Shaping a nanobody against an Hpt domain

The surface this nanobody covers is mostly helical, a patch of nonpolar side chains bordered by lysines, arginines and a histidine. It belongs to an Hpt domain-containing protein from Eubacteriales.

Target sequence: MTAKEFYETIGQNYEEVLERLAGSEALVLKFLKKFSTDKTYAALEEAMAEGEAEMIFRQAHTLKGVAANLGLKPLFEHTQVLVEITRHGGTEGIQEAFSKIKADYEEMIRLIDQVE

Starting nanobody: EVQLLESGGGLVQPGGSLRLSCAASGRTDSIYSMGWFRQAPGKGREFVATILLEVGIPYYGDSVKGRFTISRDNSKNTAYLQMNSLRAEDTAVYYCAATTHPFAFGRDPEDVDYWGQGTQVTVSS

Here is the predicted structure of the unmutated complex.
Amino acid sequence: MTAKEFYETIGQNYEEVLERLAGSEALVLKFLKKFSTDKTYAALEEAMAEGEAEMIFRQAHTLKGVAANLGLKPLFEHTQVLVEITRHGGTEGIQEAFSKIKADYEEMIRLIDQVE
Amino acid sequence: EVQLLESGGGLVQPGGSLRLSCAASGRTDSIYSMGWFRQAPGKGREFVATILLEVGIPYYGDSVKGRFTISRDNSKNTAYLQMNSLRAEDTAVYYCAATTHPFAFGRDPEDVDYWGQGTQVTVSS
């Protein structure tokens, strides 16, 4: 599927992402493919296994920025929840917040693998 | 580590121009964006401009769009901020900022990994 079809499939604004990337469809595709190789989610997963709030905050905040710049709104909203839990060292509810991030991430990877 | 060396500030009349420079040294291969924030007395750091070094895409804060131009020279690991049509409201300390993640575009101060020491810009009537 095209990058435009990808954003239509997830119900998000392709034109906003396109404008953010200088109107370049090639750059939109390039950055979507960079998401598939970005190591931030794996680092968040490792931080979750350790349970240390500061490291979780750092990785979640980075993943939130990735989602924001690529227009991946569900992933952005769910990472923001984890960011706010851990910003000041909290850990209550991090497993539930992470499970939503994981579901979003896995679906985004599956769809992005079909983008050409 | 990365060090950011800033230059180009000073005193200018309203309507005048200044050009800021920020040269990165050290582990510069890890930098994905460079830009500026500014801080007026009693205020937080306001986003001014950033540029994605690989692709050259600039982003501007609303208050400077159309008046400021950011550019880069990757061979010198340097970003430049051309500030035109300066106003009294542009008076601030300008901080060079660098990010080290491919998707950290540098518009949020929480994404900034390295800060310069700041350069005073004063626009006096």

All structures and outcomes here are computed, not measured in the laboratory. Numbering is sequential along each chain, not by an antibody scheme. Each variant replaces binder residues in the working design, the best so far, and is compared with it.

The first replacement is E110L in CDR3, where the glutamate hydrogen-bonds to target H61 and forms a salt bridge with target R87. Predicted engagement persists essentially unchanged, and the starting design is kept. Leucine lies against target F57 and H61, while binder D108 gains a hydrogen bond to H61, which may offset the lost polar contacts.

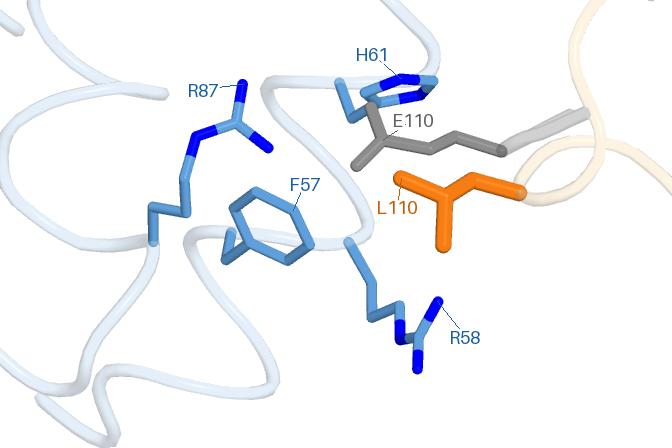
E110L beside target F57, H61 and R87, with the old side chain gray, the new one orange and target residues blue. The close-ups each come from a single predicted structure, whose polar contacts are dashed; the discussion ignores those that don't recur across predictions.

P102A replaces a CDR3 proline that grazes target F31. Were the binder to take it on, the expected result would be weaker binding. Alanine also grazes F31, but binder E54 loses its salt bridge to target K34, and binder F105 leaves target R20. Proline may help shape the loop in a way alanine cannot make up for.

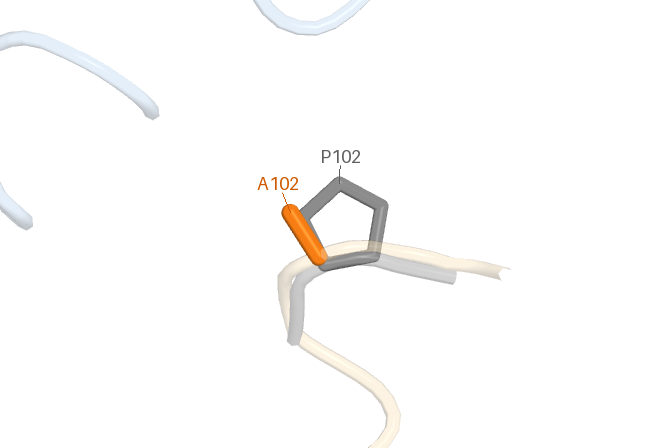
P102A, with no target residue near enough to draw.

D108R reverses the charge of a CDR3 residue that lightly touches target H61. Carrying it, the binder is predicted to bind far worse. Arginine only brushes target H61 and G65, and binder E110 loses its bonds to target H61 and R87. Positive charge may be unwelcome along this edge.

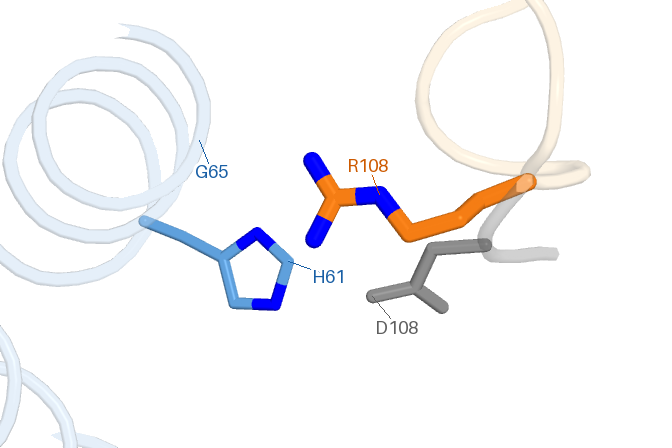
D108R with target H61 and G65.

What is modeled next is P102E, at the proline bordering target F31, and it appears to leave binding unaffected, so it is not adopted. Glutamate forms a salt bridge with target K34, perhaps just repaying the loss of proline.

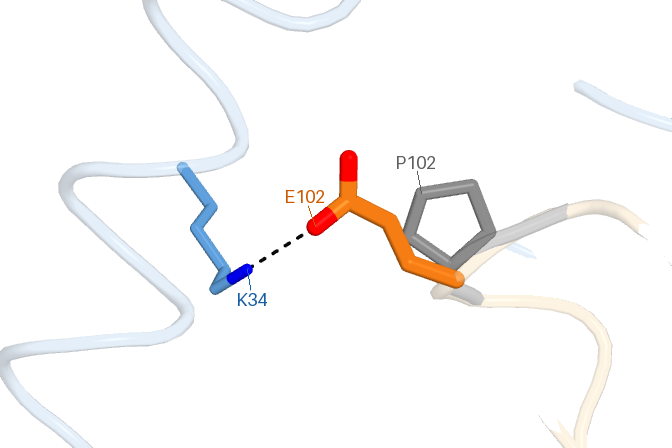
P102E with target K34.

V55F+H101N+P102A changes that proline, a CDR2 valine skimming target L27 and K30, and a CDR3 histidine that bonds to target D38 and T40 and rests on T62. Predicted engagement wanes sharply. Phenylalanine covers target L27, K30 and F31, but asparagine keeps only the T40 bond. P102A, unfavorable alone, probably contributes; the other effects cannot be separated.

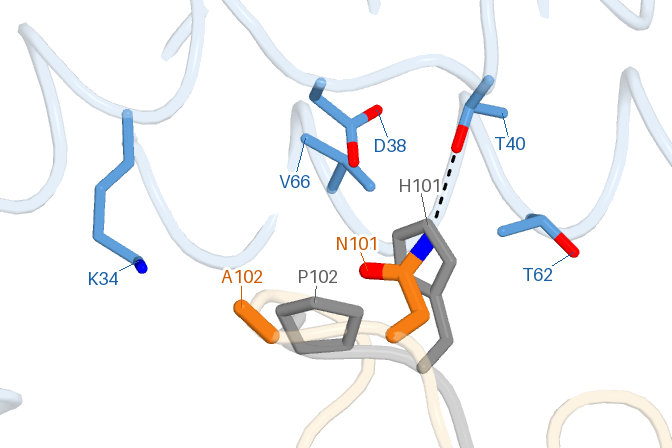
H101N and P102A with target K34, D38, T40 and T62.

E54D+F103Y+F105I shortens the CDR2 glutamate paired with target K30 and K34 and alters two CDR3 rings. Binder F103 nestles among target F31, K34, F35, D38, V66 and L70, while binder F105 meets target R20, F31 and N69. Adopting these replacements would bring a large predicted loss of binding. No reliable pose emerges, so crowding by the tyrosine hydroxyl is only one possible cause.

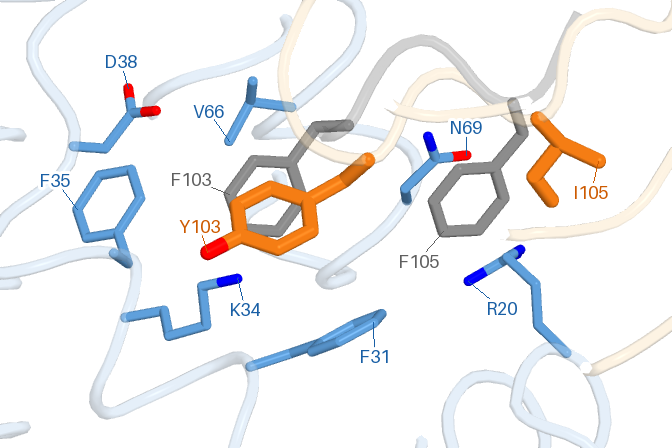
F103Y and F105I with target R20, F31, F35 and V66.

Y59W+F105Y+D111V alters binder F105 along with a CDR2 tyrosine bonded to the backbone of target R20 and a CDR3 aspartate bonded to target H61. So changed, the binder is expected to bind far worse. Its placement is uncertain, leaving no contacts to explain the loss.

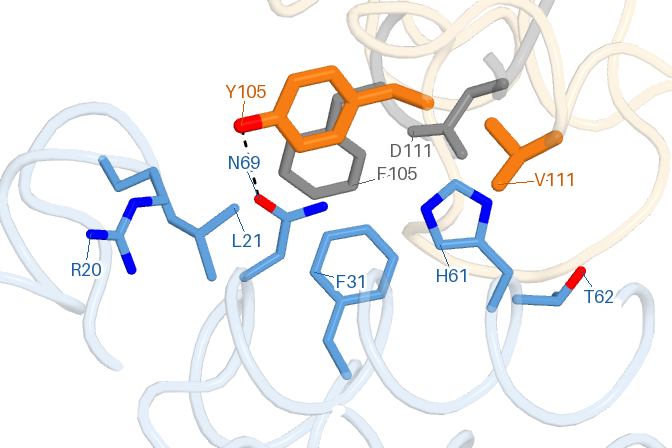
F105Y and D111V with target R20, F31, H61 and N69.

Modeled here is Y59I+F103S+F105L, which removes three rings lying against target R20, F31 and their neighbors, and it appears to impair binding severely. The binder finds no convincing position. Smaller side chains plausibly leave the nonpolar patch underfilled, though none can be blamed individually.

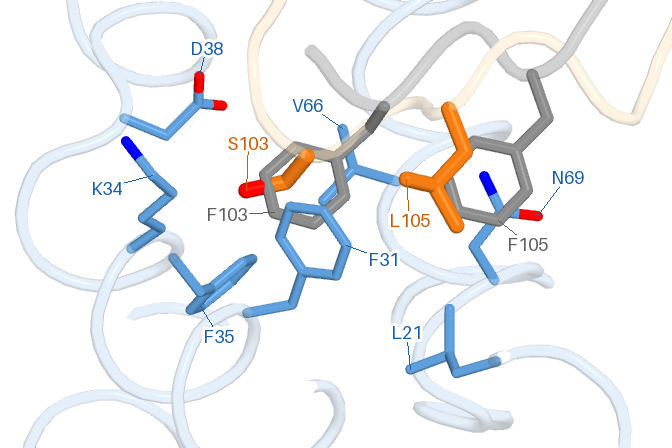
F103S and F105L with target F31, F35, V66 and N69.

F103V+D108G+E110D shrinks the ring in that patch and two acidic residues beside target H61. Computed engagement falls steeply. Valine keeps a backbone hydrogen bond to target N69 but packs against only F31 and V66. Glycine makes no lasting contact, and aspartate merely brushes target F57. Shorter reach probably costs contact in both areas.

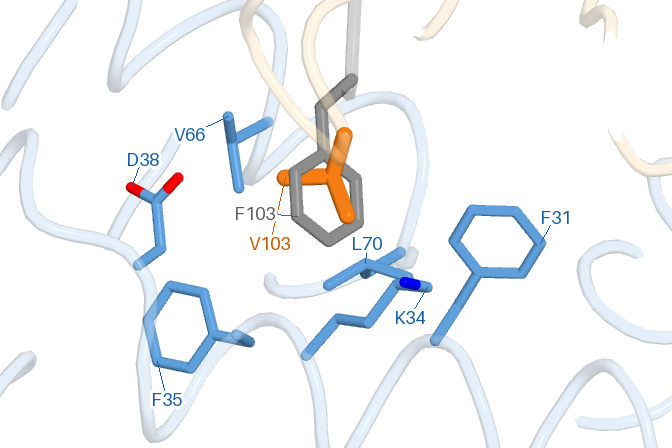
F103V with target F31, F35, V66 and L70.

I57V+Y59W+D111G trims a CDR2 isoleucine resting on target L21 and A22 and replaces the partners of target R20 and H61. Were the binder to accept these changes, predicted binding would decline. Valine scarcely reaches the target, tryptophan keeps the backbone bond to R20 without the packing, and glycine gives up H61. Several small losses may add up.

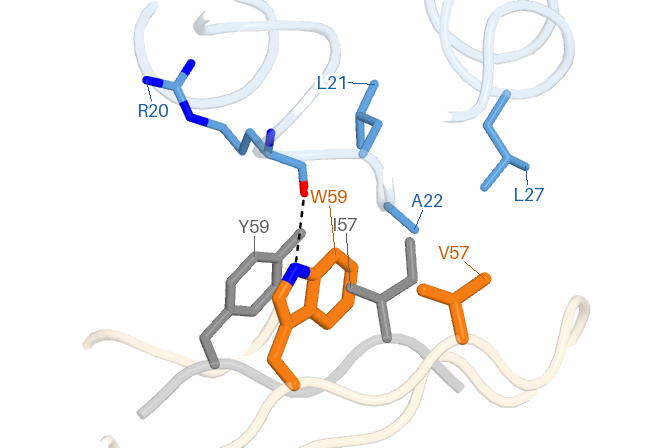
I57V and Y59W with target R20, L21, A22 and L27.

E54W+V55W+F105N enlarges two residues near target K30 and puts an amide in place of the ring against target R20 and F31. Carrying all three, the binder is predicted to bind far worse than the working design. There is no dependable pose; lost charge pairing, crowding and lost ring packing are all candidate causes.

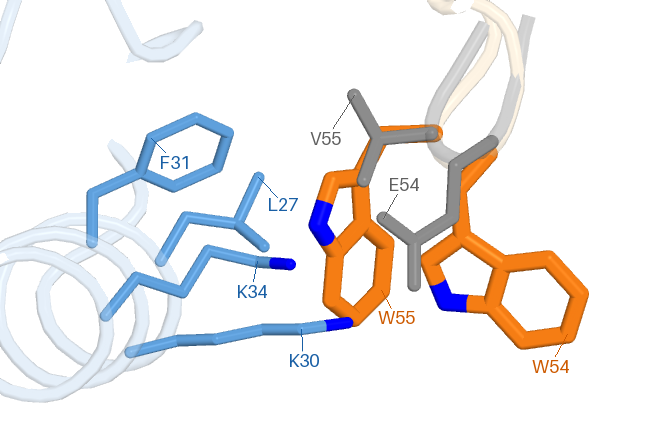
E54W and V55W laid onto the earlier design's pose, with target L27, K30, F31 and K34.

What is modeled in this case is I57Y, at the contact with target L21 and A22, and it appears to impair binding greatly. The binder can no longer be placed with confidence, suggesting little room for a ring against this target loop.

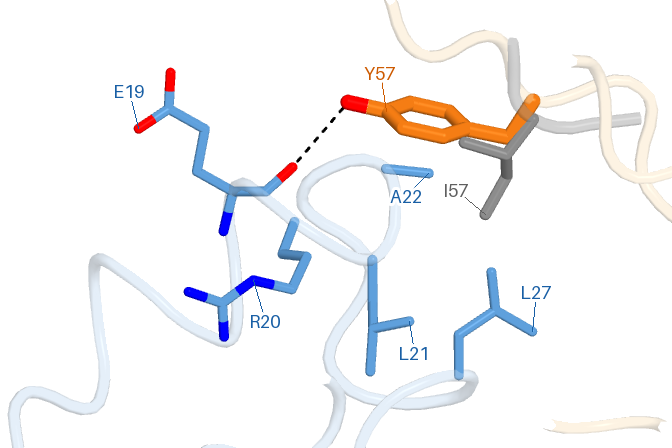
I57Y with target R20, L21, A22 and L27.

D111N neutralizes the aspartate that hydrogen-bonds to target H61. Predicted engagement wanes. Asparagine keeps the bond, so the contacts do not explain the result, although the negative charge itself may matter.

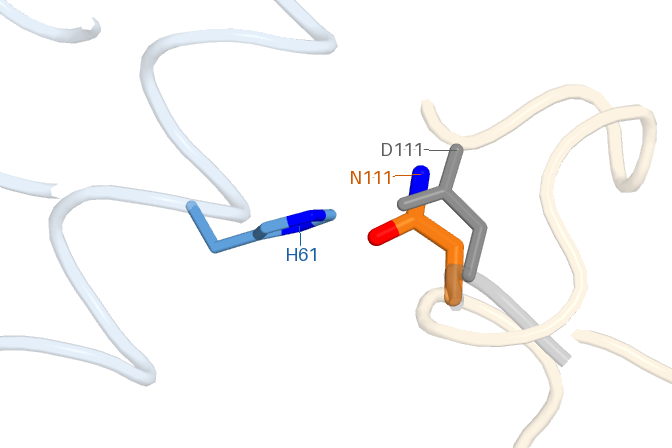
D111N with target H61.

H101N+A104L+E110L replaces the histidine at target D38 and T40, a CDR3 alanine with no stable contact, and the glutamate at target H61 and R87. Taking these on brings a predicted improvement in binding, and this variant becomes the working design. Binder L104 lies across target T62, G65 and V66, binder N101 bonds to T40, and binder L110 leans on H61. Binder P102 now meets target K34, which loses its bridge to E54. Added nonpolar contact may help, but no single replacement can be credited.

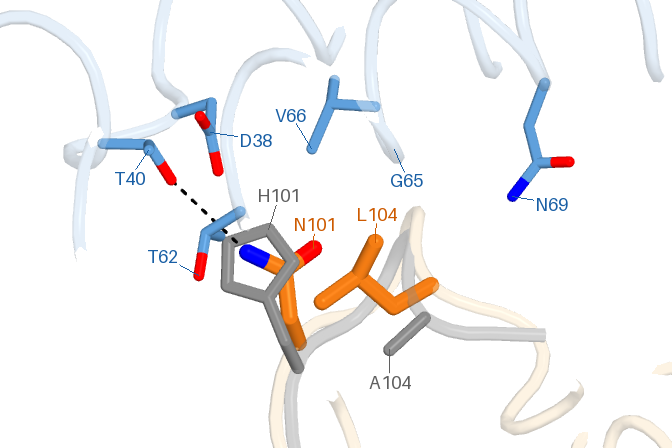
H101N and A104L with target D38, T40, T62, G65 and V66.

V55Y enlarges the valine that now rests on target L27. Carrying it, the binder is predicted to bind better, and the replacement is kept. Tyrosine spans target L27 and F31 and hydrogen-bonds to K30, although binder N101 releases target T40. A ring with a polar tip seems suited to this boundary between nonpolar and charged surface.

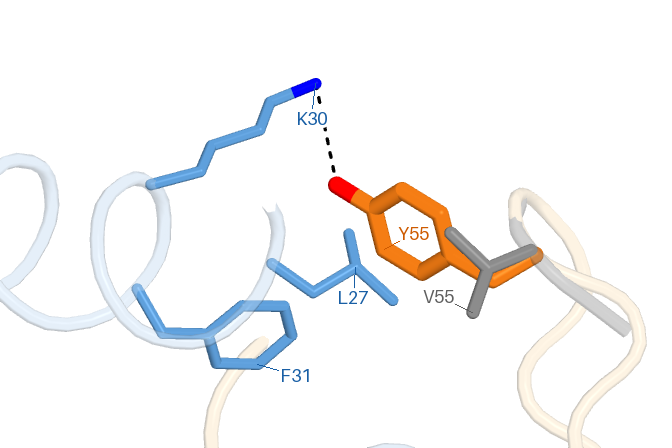
V55Y with target L27, K30 and F31.

Modeled next is F105L alone, at the ring touching target R20, F31 and N69, and it appears to weaken binding greatly. Leucine retains only N69, and binder P102 slips from target K34. Hydrophobicity alone seems insufficient without the breadth of the ring.

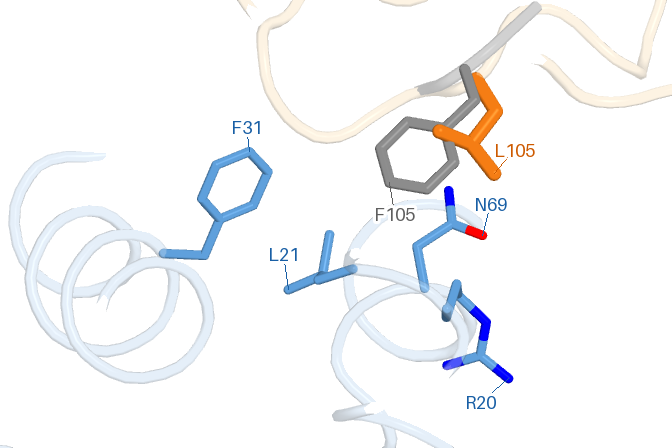
F105L with target R20, L21, F31 and N69.

P102E is tried again, with the proline now lying against target K34. Predicted engagement intensifies, and the replacement joins the working design. Glutamate forms a salt bridge with K34, binder N101 bonds to target D38, and binder F105 reaches target L21. The same replacement was neutral earlier, perhaps because K34 then already had a partner in binder E54.

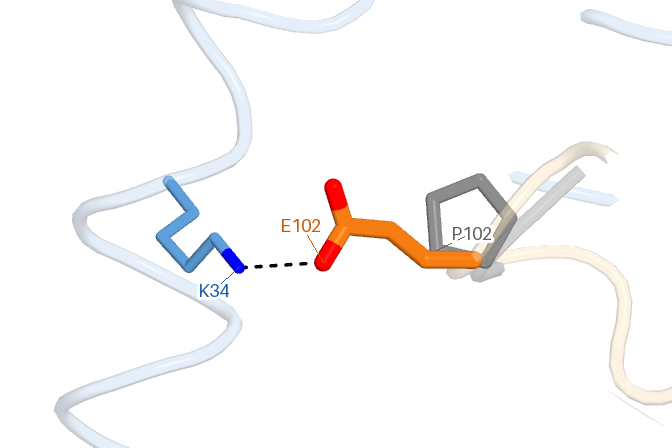
P102E beside target K34.

L104A restores alanine where leucine covers target T62, G65 and V66. Were the binder to take it on, no real change in binding would be expected, so leucine stays. The packing disappears while the backbone hydrogen bond to target N69 survives, suggesting that this side chain contributes less than its contacts imply.

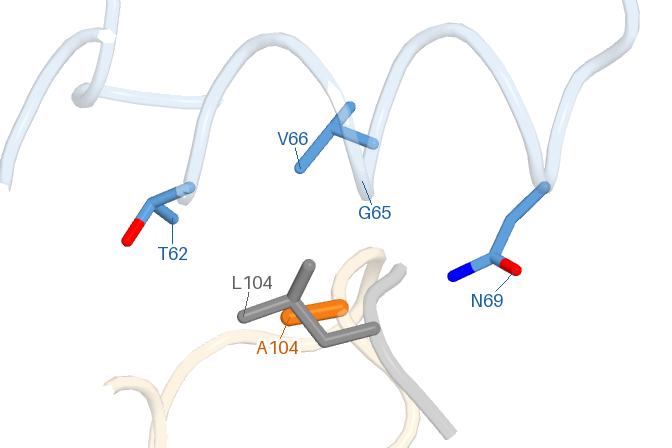
L104A with target T62, G65, V66 and N69.

The best design overall carries V55Y+H101N+P102E+A104L+E110L. Its modeled interface is confident, and it is predicted to bind far better than the start.

Final sequence: EVQLLESGGGLVQPGGSLRLSCAASGRTDSIYSMGWFRQAPGKGREFVATILLEYGIPYYGDSVKGRFTISRDNSKNTAYLQMNSLRAEDTAVYYCAATTNEFLFGRDPLDVDYWGQGTQVTVSS

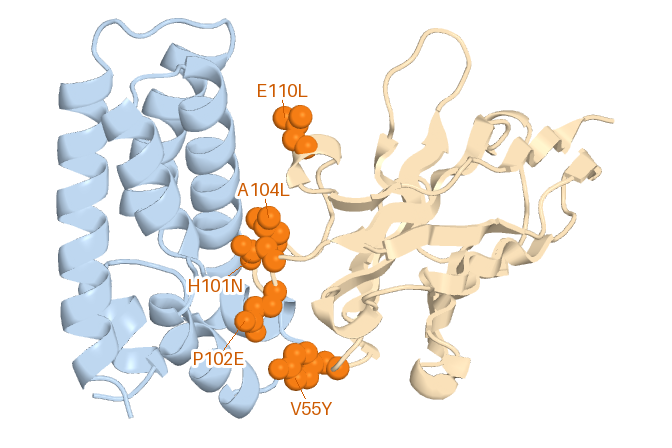
The final complex, with the target pale blue, the binder pale orange and side chains that differ from the start as orange spheres.

The predictions favor a binder with phenylalanines at 103 and 105, on the nonpolar patch around target F31. The evidence is direct for 105, whereas 103 is changed only in combinations. Around this core they favor tyrosine at 55 reaching target K30, isoleucine at 57, aspartate at 111 beside target H61, and glutamate at 102, apparently when target K34 lacks another partner. Binder E54, Y59 and N101 supply polar contacts whose separate worth is untested, while 104 accepts alanine or leucine and 110 glutamate or leucine. The changes to avoid are smaller side chains in the aromatic core, tyrosine at 57, alanine at 102, arginine at 108 and loss of the charge at 111.